Q: How does an antibody grip a helical surface where charged side chains lie right beside oily ones? That is the problem posed by this target, a putative small protein from Roseovarius.

The target: MTPRRISPQSLLSRIATLRRRHQDIDARITTEHQRPMPDMAMLKRLKQERLGLKDAIHVTRMMLGRIQPDTVRTG

The starting antibody Fv: VH: QVQLVESGGGSVQPGRSLRLSCEASGFFLRYALMHWVRQPPGKGLEWVSSISFDGGDTAYADSVKGRFTISRDNARNSLYLQMNSLRLEDTAFYYCAKASYFEGSNTFAIYYWGQGTLVTVSS VL: QSVLTQPPSASGTPGQRVTISCSGSSSIIGRYNAYWYQQLPGTAPKLLIYRNDIRPSGVPDRFSGSRSGTSASLAISGLRSEDEADYYCAALDLSSLIHVVFGTGTKVTVL

This is the structural model for those sequences.
């Protein structure tokens, strides 16, 4: 069997989950930035996770684009 | 900064097992596309295995299917390669590698590499 | 079985241009982007060219890549002694994004 051909619905669900977590991380970064003395170690970790989530979303969108070219977005 | 440090290499007899580890820092492994690439001494690069984020997708070279298993521990930020039923031809430096996304070209490429760990299979 | 074939060696004198070919079946090179890696003696590979012809930040512009049909090419202009290394092409299987094929490798010697 070739490596798995994931359904478009599974990829869309994965994107939605990743975007929800990205939104959560963004909110936590915003909240921490608003504190009088932000925890810079926490901000660094949150920003690293946000970057990782962005990459994971891009991988999943590229996989979806191989299956459904008309749904692929740049950037 | 992104760093990858492999460990667990050594000398073993054919038919035995080894587990390689790759400790990652500077990024969250759970969201990364990661690879194992090997290089027999004095020879070329050979892709061995890959794992996508969250462990949902794995792939293996035909030469290692059924014998090697790629996995990760997100809490430890570590990548693993379990190598069973080792053969003479598995002798190589094993590299842990991370893909990066290049936004301007909308492309992924393997970009960060560790220094490698040597596995020697001999009797 | 996916194989990317490169000449085993190439050589030039300082200042010359050296070209390395990378060829495979039409189902590999014709479908996938080419990547190039430099490996200096005793070190890990370094990404030199991605997506056929793009240099990552920090790679000198004397390195260039191109693709035509079923083959890809890396050119090193203004050859320098520090360019003596092994060079590998690679192709990424875009259907899964996790399958990688490396070329057989080319040793570049600076005479």
């Amino acid at each position: 069997m070739t490596p798995r051909r994931i359904s478009p619905q599974s990829l869309l669900s994965r994107i939605a989950t990743l975007r929800r977590r990205h939104q959560d991380i963004d909110a936590r970064i915003t909240t921490e930035h608003q504190r009088p003395m932000p925890d810079m170690a926490m901000l660094k970790r949150l920003k690293q996770e946000r970057l990782g989530l962005k990459d994971a979303i891009h991988v999943t969108r590229m996989m979806l684009g191989r299956i459904q070219p008309d749904t692929v977005r740049t950037g | 900064q992104v760093q990858l440090v492999e460990s667990g290499g050594g000398s073993v007899q054919p038919g035995r097992s080894l587990r390689l580890s790759c400790e990652a820092s500077g990024f969250f492994l759970r969201y990364a596309l990661m690879h194992w690439v090997r290089q027999p001494p004095g020879k070329g690069l050979e892709w061995v295995s890959s794992i996508s984020f969250d462990g949902g997708d794995t792939a293996y070279a035909d030469s290692v299917k059924g014998r090697f298993t790629i996995s990760r521990d997100n809490a430890r930020n570590s990548l693993y390669l379990q190598m069973n039923s080792l053969r003479l031809e598995d002798t190589a430096f094993y590299y842990c590698a991370k893909a990066s996304y290049f936004e301007g070209s909308n492309t992924f490429a393997i970009y960060y590499w560790g220094q490698g760990t040597l596995v020697t299979v001999s009797s | 079985q996916s194989v990317l074939t490169q000449p085993p060696s190439a050589s030039g004198t300082p200042g010359q241009r050296v070209t390395i070919s990378c060829s495979g079946s039409s189902s590999i090179i014709g479908r996938y982007n080419a990547y190039w890696y430099q490996q200096l003696p005793g070190t890990a590979p370094k990404l030199l060219i991605y997506r056929n012809d793009i240099r990552p930040s920090g790679v000198p512009d004397r390195f260039s890549g191109s693709r035509s049909g079923t083959s890809a090419s890396l050119a090193i202009s203004g050859l320098r002694s520090e360019d003596e290394a092994d060079y590998y092409c690679a192709a990424l299987d875009l259907s899964s994004l996790i399958h990688v094929v490396f070329g057989t490798g080319t040793k570049v010697t600076v005479l």

A: It has to cover nonpolar surface without stranding charges away from water or a partner. All structures here are models, so every effect on binding is a prediction, not a measurement. Numbering is sequential along each chain, with HC for heavy and LC for light.

Initially, HC Phe28, Tyr31 and Phe53 lie against the target's helices, while HC Tyr101 and Phe108 meet target His58. HC Asp57 and Glu103 form salt bridges with target Arg14 and Lys54, respectively. LC Leu94 and Leu97 cover the stretch from target Val59 to Arg66.

Q: What does HC D57I do?

A: It ranks higher and becomes the baseline. This CDR-H2 position gives up its salt bridge to target Arg14, and isoleucine settles against target Ile6 and Met63. Covering those nonpolar side chains seems worth more than the charge pair.

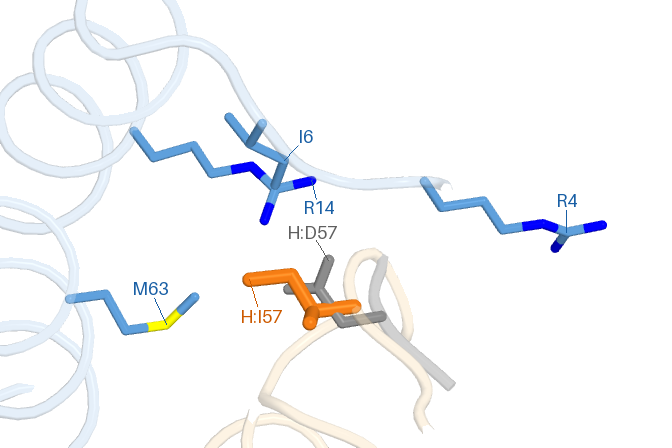
HC D57I near target Arg4, Ile6, Arg14 and Met63, with the old side chain gray, the new one orange and target residues blue. The close-ups each come from a single predicted structure, whose polar contacts are dashed; some don't hold up in repeat predictions, and the text doesn't count them.

Q: And HC F28R/Y101L with LC S96G?

A: That is a large predicted loss, so the baseline stays. HC Phe28 in CDR-H1 rests on target Gln48 and Glu49, and HC Tyr101 in CDR-H3 on target His58, while LC Ser96 has no consistent partner. The candidate cannot be placed reliably on the target. Removing two aromatic contacts is a plausible cause, but the changes cannot be separated.

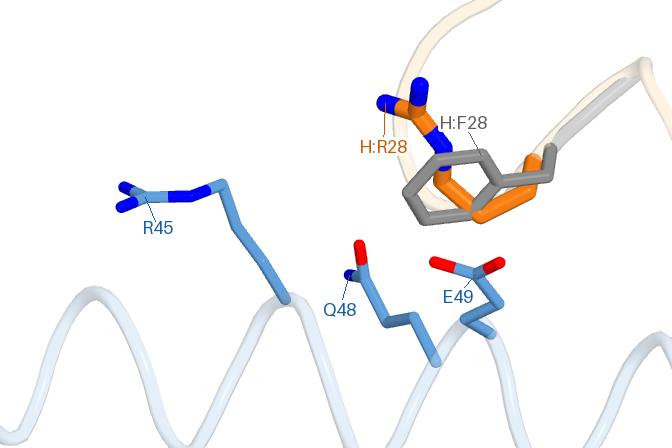
HC F28R beside target Arg45, Gln48 and Glu49.

Q: How about HC K98Q/Y101F with LC S95L?

A: It ranks far lower and is dropped. In the baseline, HC Lys98 grazes target Asp55, HC Tyr101 meets target His58, and LC Ser95 brushes target Arg66. The candidate loses a charge and two hydroxyls, but without a dependable model of its complex, which matters is unclear.

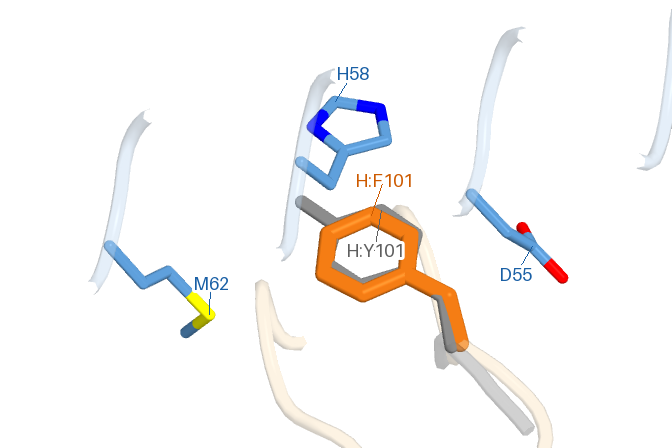
HC Y101F with target Asp55, His58 and Met62.

Q: What happens with HC N106W?

A: A predicted loss, so asparagine stays. This CDR-H3 residue skims target Met62, and tryptophan merely skims target Arg61 instead. The large ring apparently finds nowhere to bury itself.

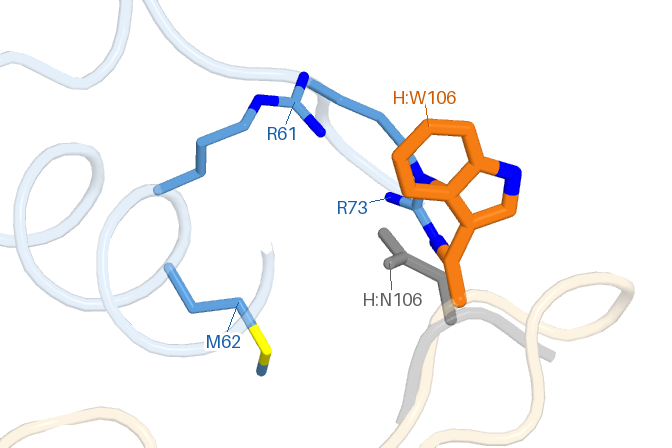
HC N106W near target Arg61, Met62 and Arg73.

Q: What about HC F53H/D54W with LC L94W?

A: The candidate ranks higher, and all three changes carry forward. In CDR-H2, His53 keeps phenylalanine's contact with target Ala56 but lets go of target Arg14 and Leu18. Where HC Asp54 hardly reaches target Arg14, tryptophan lies against it and target Leu11 and Met63. LC Trp94 retains leucine's contact with target Arg66 but not Met62, and HC Tyr31 picks up target Leu18. An indole suits a patch mixing arginine with nonpolar groups, although no single change can take the credit.

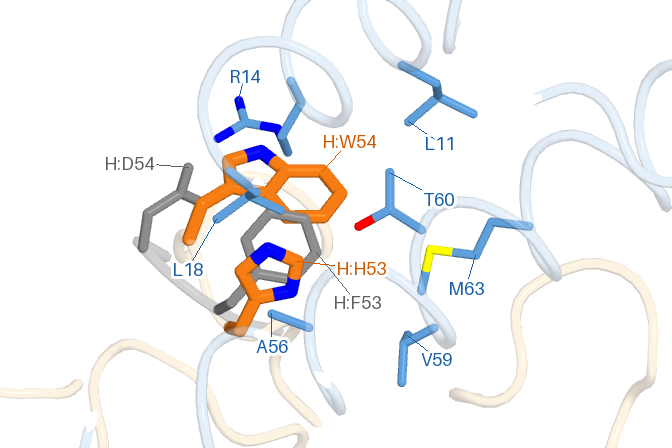
HC F53H/D54W among target Leu11, Arg14, Leu18, Ala56 and Met63.

Q: How does HC F28E/Y31S with LC W94Q fare?

A: The predicted loss is large, and the baseline holds. Three rings disappear: HC Phe28 from target Gln48 and Glu49, HC Tyr31 from the patch around target Leu53, and LC Trp94 from target Arg66. The new glutamate might also repel target Glu49, but no trustworthy arrangement emerges to show it.

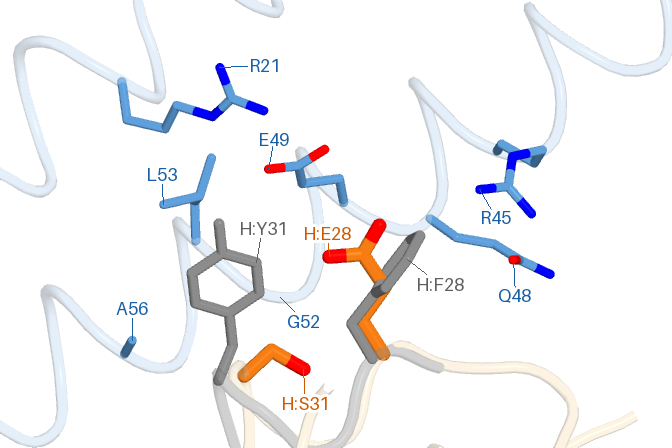
HC F28E/Y31S laid onto the earlier design's pose, near target Gln48, Glu49, Gly52 and Leu53.

Q: And HC Y31S alone?

A: It ranks far lower too and is discarded. This CDR-H1 tyrosine covers target Leu18, Glu49, Gly52, Leu53 and Ala56, and hydrogen-bonds to that glutamate. Glycine and alanine leave a shallow hollow on a helix, which serine is probably too small to fill. The candidate's placement is uncertain, but this change suffices for a large loss without the other two.

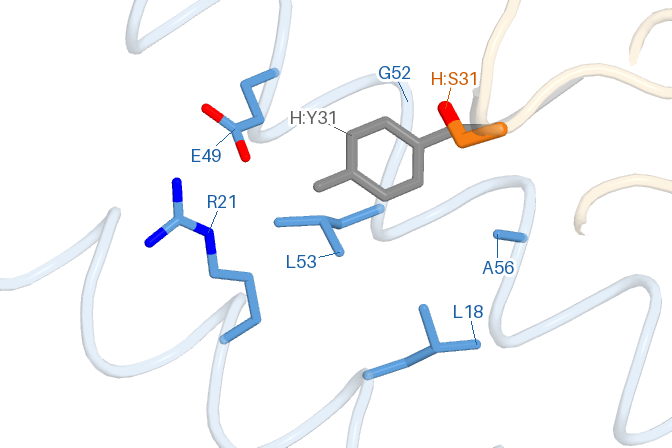
HC Y31S laid onto the earlier design's pose, with target Leu18, Glu49, Gly52, Leu53 and Ala56.

Q: What comes of HC A99T?

A: A predicted gain, giving a new baseline. Neither alanine nor threonine at this CDR-H3 position keeps contact with the target, though HC Leu33 now meets target Val59. Threonine may adjust how the loops sit; its own contacts offer no explanation.

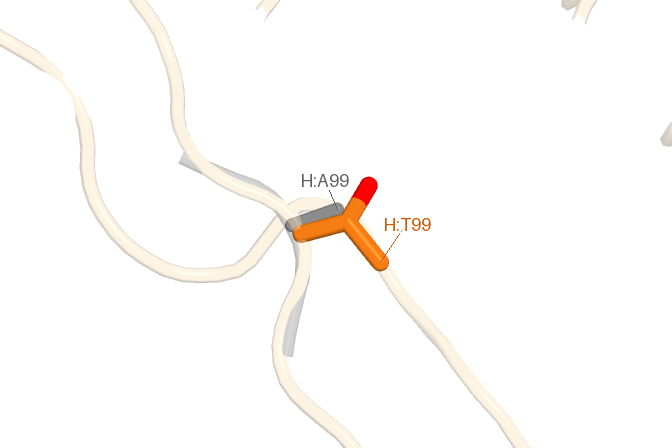
HC A99T, with no target residue close enough to draw.

Q: Where does LC I98L land?

A: It ranks lower, so isoleucine remains. In CDR-L3, isoleucine lightly touches target Met63 and Arg66. Leucine sits more fully against that methionine, and LC Leu92 gains contact with target Arg66. The added contacts do not explain the loss.

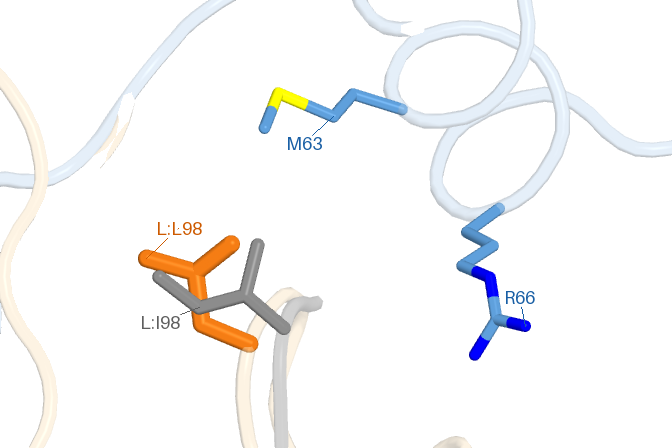
LC I98L beside target Met63 and Arg66.

Q: What of HC F28L/I57L with LC L92I?

A: This candidate ranks far lower and is set aside. The changes affect HC Phe28 on target Gln48 and Glu49, HC Ile57 on target Ile6 and Met63, and LC Leu92 at the edge of target Arg66. All remain hydrophobic, yet no convincing complex results. Shape may therefore matter, though at which position is unresolved.

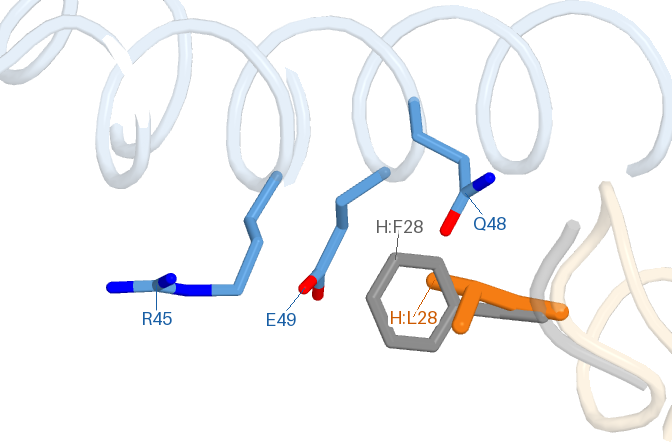
HC F28L near target Arg45, Gln48 and Glu49.

Q: And HC G26L/Y101G with LC W94M?

A: A large predicted loss leaves the baseline intact. HC Gly26 only brushes target Gln48, but HC Tyr101 leans on target Asp55 and His58, and LC Trp94 on target Arg66. Removing rings and exchanging glycines could alter both packing and loop flexibility. With the candidate's position unsettled, that remains inference.

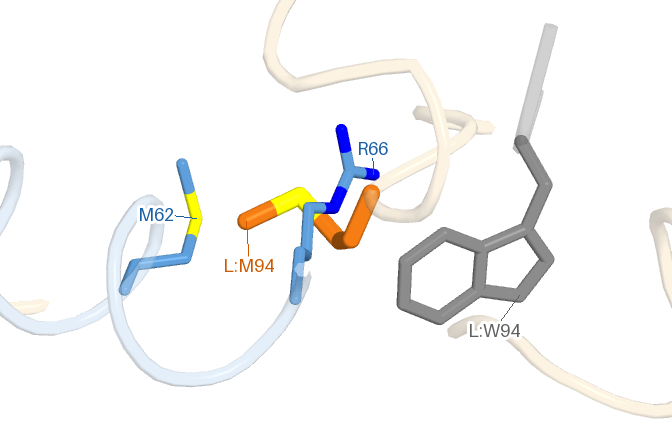
LC W94M laid onto the earlier design's pose, beside target Met62 and Arg66.

Q: How does HC N106Y compare?

A: It ranks lower and is not kept. Asparagine has glancing contacts with target His58 and Gly75, whereas tyrosine finds no lasting partner. Elsewhere, HC Leu33 gains target Met63, and LC Leu92 replaces LC Trp94 against target Arg66. As with tryptophan, a ring here seems to add bulk without useful packing.

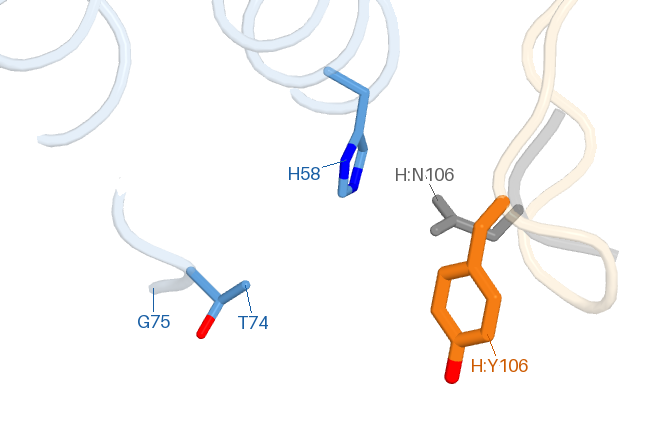
HC N106Y with target His58, Thr74 and Gly75.

Q: What does HC G56L bring?

A: A large predicted loss, so glycine stays. It sits in CDR-H2, just within reach of target Ile6, and the leucine candidate has no reliable fit. The loop may need glycine's backbone freedom, or there may be no room for a side chain.

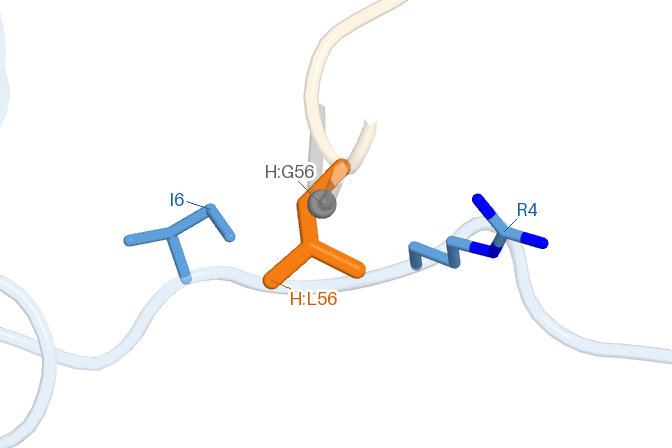
HC G56L near target Arg4 and Ile6.

Q: How about HC F108I?

A: It ranks higher and becomes the baseline. Isoleucine in CDR-H3 keeps phenylalanine's contacts with target Val59 and Met62 while releasing target His58. HC Tyr101 also gains a backbone hydrogen bond to target Asp55. A smaller hydrophobe may let the loop settle while still covering the nonpolar patch.

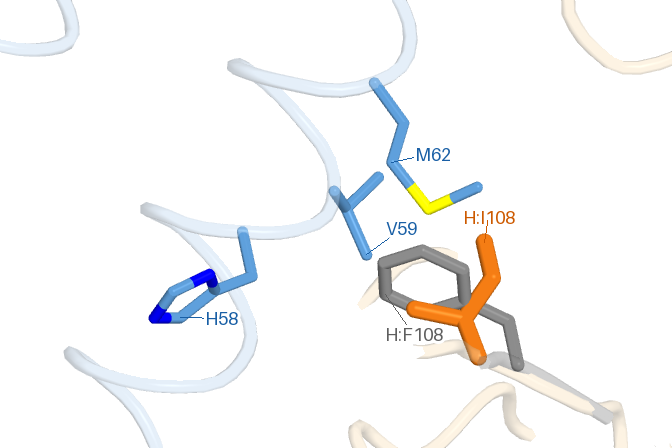
HC F108I beside target His58, Val59 and Met62.

Q: What happens with HC Y31L?

A: It ranks about level, and the baseline keeps tyrosine. Leucine still covers target Glu49, Gly52 and Leu53, but loses target Leu18, Ala56 and the hydrogen bond. HC Arg30 forms a salt bridge with target Glu49, perhaps compensating. Set against serine, this suggests that nonpolar bulk matters more than the hydroxyl.

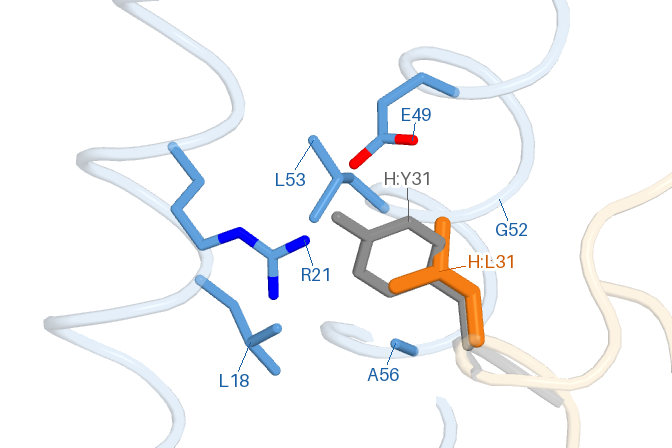
HC Y31L among target Leu18, Glu49, Gly52, Leu53 and Ala56.

Q: And LC I98Y?

A: The candidate ranks far lower and is dropped. Isoleucine only grazes target Met63, and tyrosine holds no stable contact. So small a difference hardly explains the loss, though both replacements here hint that isoleucine's shape supports CDR-L3.

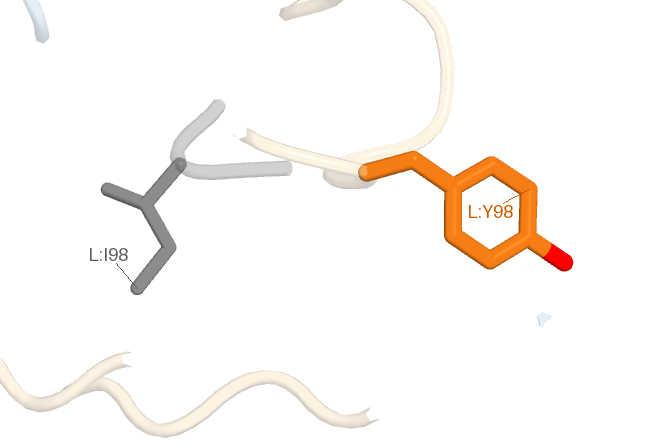
LC I98Y, with the old binder laid onto the new pose and no target residue close enough to draw.

Q: How does HC Y31H fare?

A: It brings a large predicted loss, so tyrosine stays. No credible complex shows whether histidine reaches tyrosine's patch around target Gly52 and Leu53. Histidine is smaller and more polar, and since leucine is tolerated, hydrophobic surface appears more important than a ring as such.

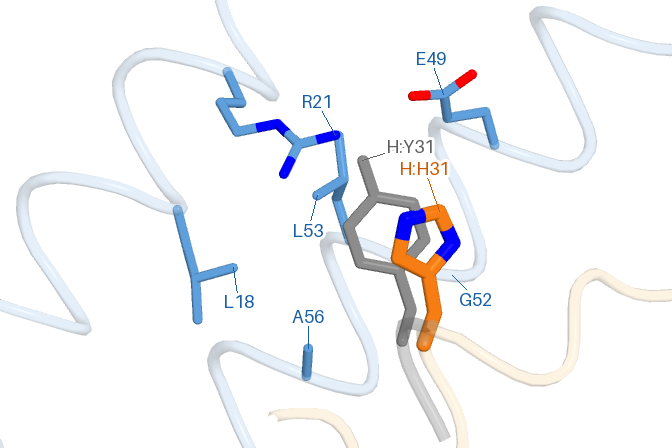
HC Y31H near target Leu18, Glu49, Gly52, Leu53 and Ala56.

Q: What about LC S95T?

A: The ranking is essentially unchanged, and serine is retained. It brushes target Met1 and Pro3 from CDR-L3, while threonine has no regular partner. The salt bridge from HC Arg30 to target Glu49 appears again, without a net gain. The position seems peripheral.

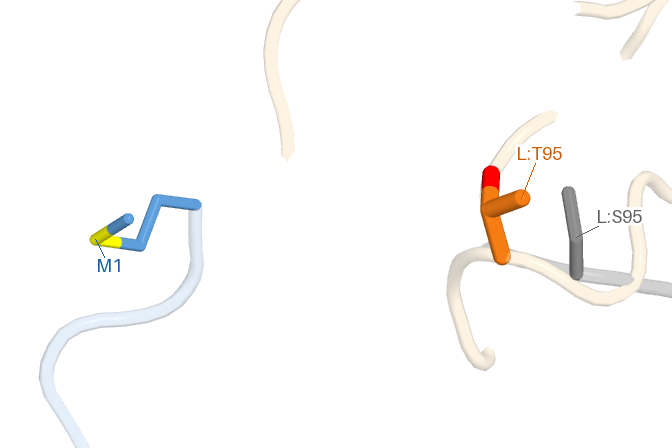
LC S95T with target Met1.

Q: Which design ranks highest overall?

A: The one carrying HC F53H/D54W/D57I/A99T/F108I and LC L94W. It ranks far higher than the start, and its interface is predicted with confidence.

Its sequence: VH: QVQLVESGGGSVQPGRSLRLSCEASGFFLRYALMHWVRQPPGKGLEWVSSISHWGGITAYADSVKGRFTISRDNARNSLYLQMNSLRLEDTAFYYCAKTSYFEGSNTIAIYYWGQGTLVTVSS VL: QSVLTQPPSASGTPGQRVTISCSGSSSIIGRYNAYWYQQLPGTAPKLLIYRNDIRPSGVPDRFSGSRSGTSASLAISGLRSEDEADYYCAALDWSSLIHVVFGTGTKVTVL

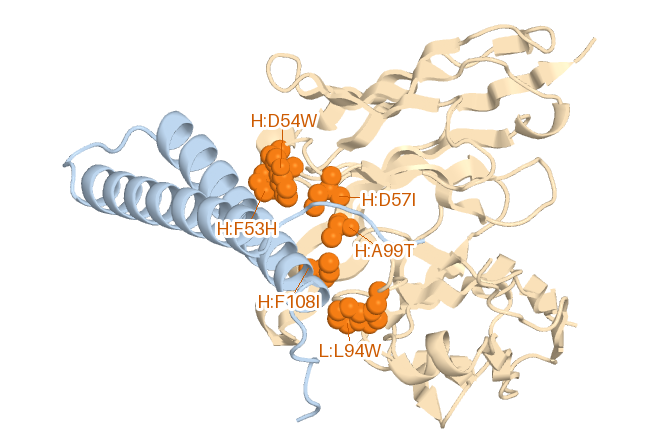
The whole final complex, with the target pale blue, the binder pale orange and side chains that differ from the start as orange spheres.

Q: So what does this target want from a binder?

A: The predictions favor well-fitted hydrophobic side chains alongside a few charge pairs. HC position 31 needs nonpolar bulk over target Gly52 and Leu53, from tyrosine or leucine. HC Trp54 and Ile57 cover the patch formed by target Ile6, Leu11, Arg14 and Met63, with LC Leu97 sharing part of it. At HC position 108, isoleucine is preferred to phenylalanine against target Val59 and Met62.

HC Lys98 and Glu103 pair with target Asp55 and Lys54, respectively. The rings of HC Phe28, His53 and Tyr101 and LC Trp94 lie largely against polar or charged target side chains, although their individual worth is not isolated. HC Thr99, HC Gly56 and LC Ile98 are favored despite little or no target contact, perhaps for loop shape.

The predictions argue against serine or histidine at HC position 31, large aromatics at HC position 106, leucine at HC position 56, and treating similar hydrophobes as interchangeable.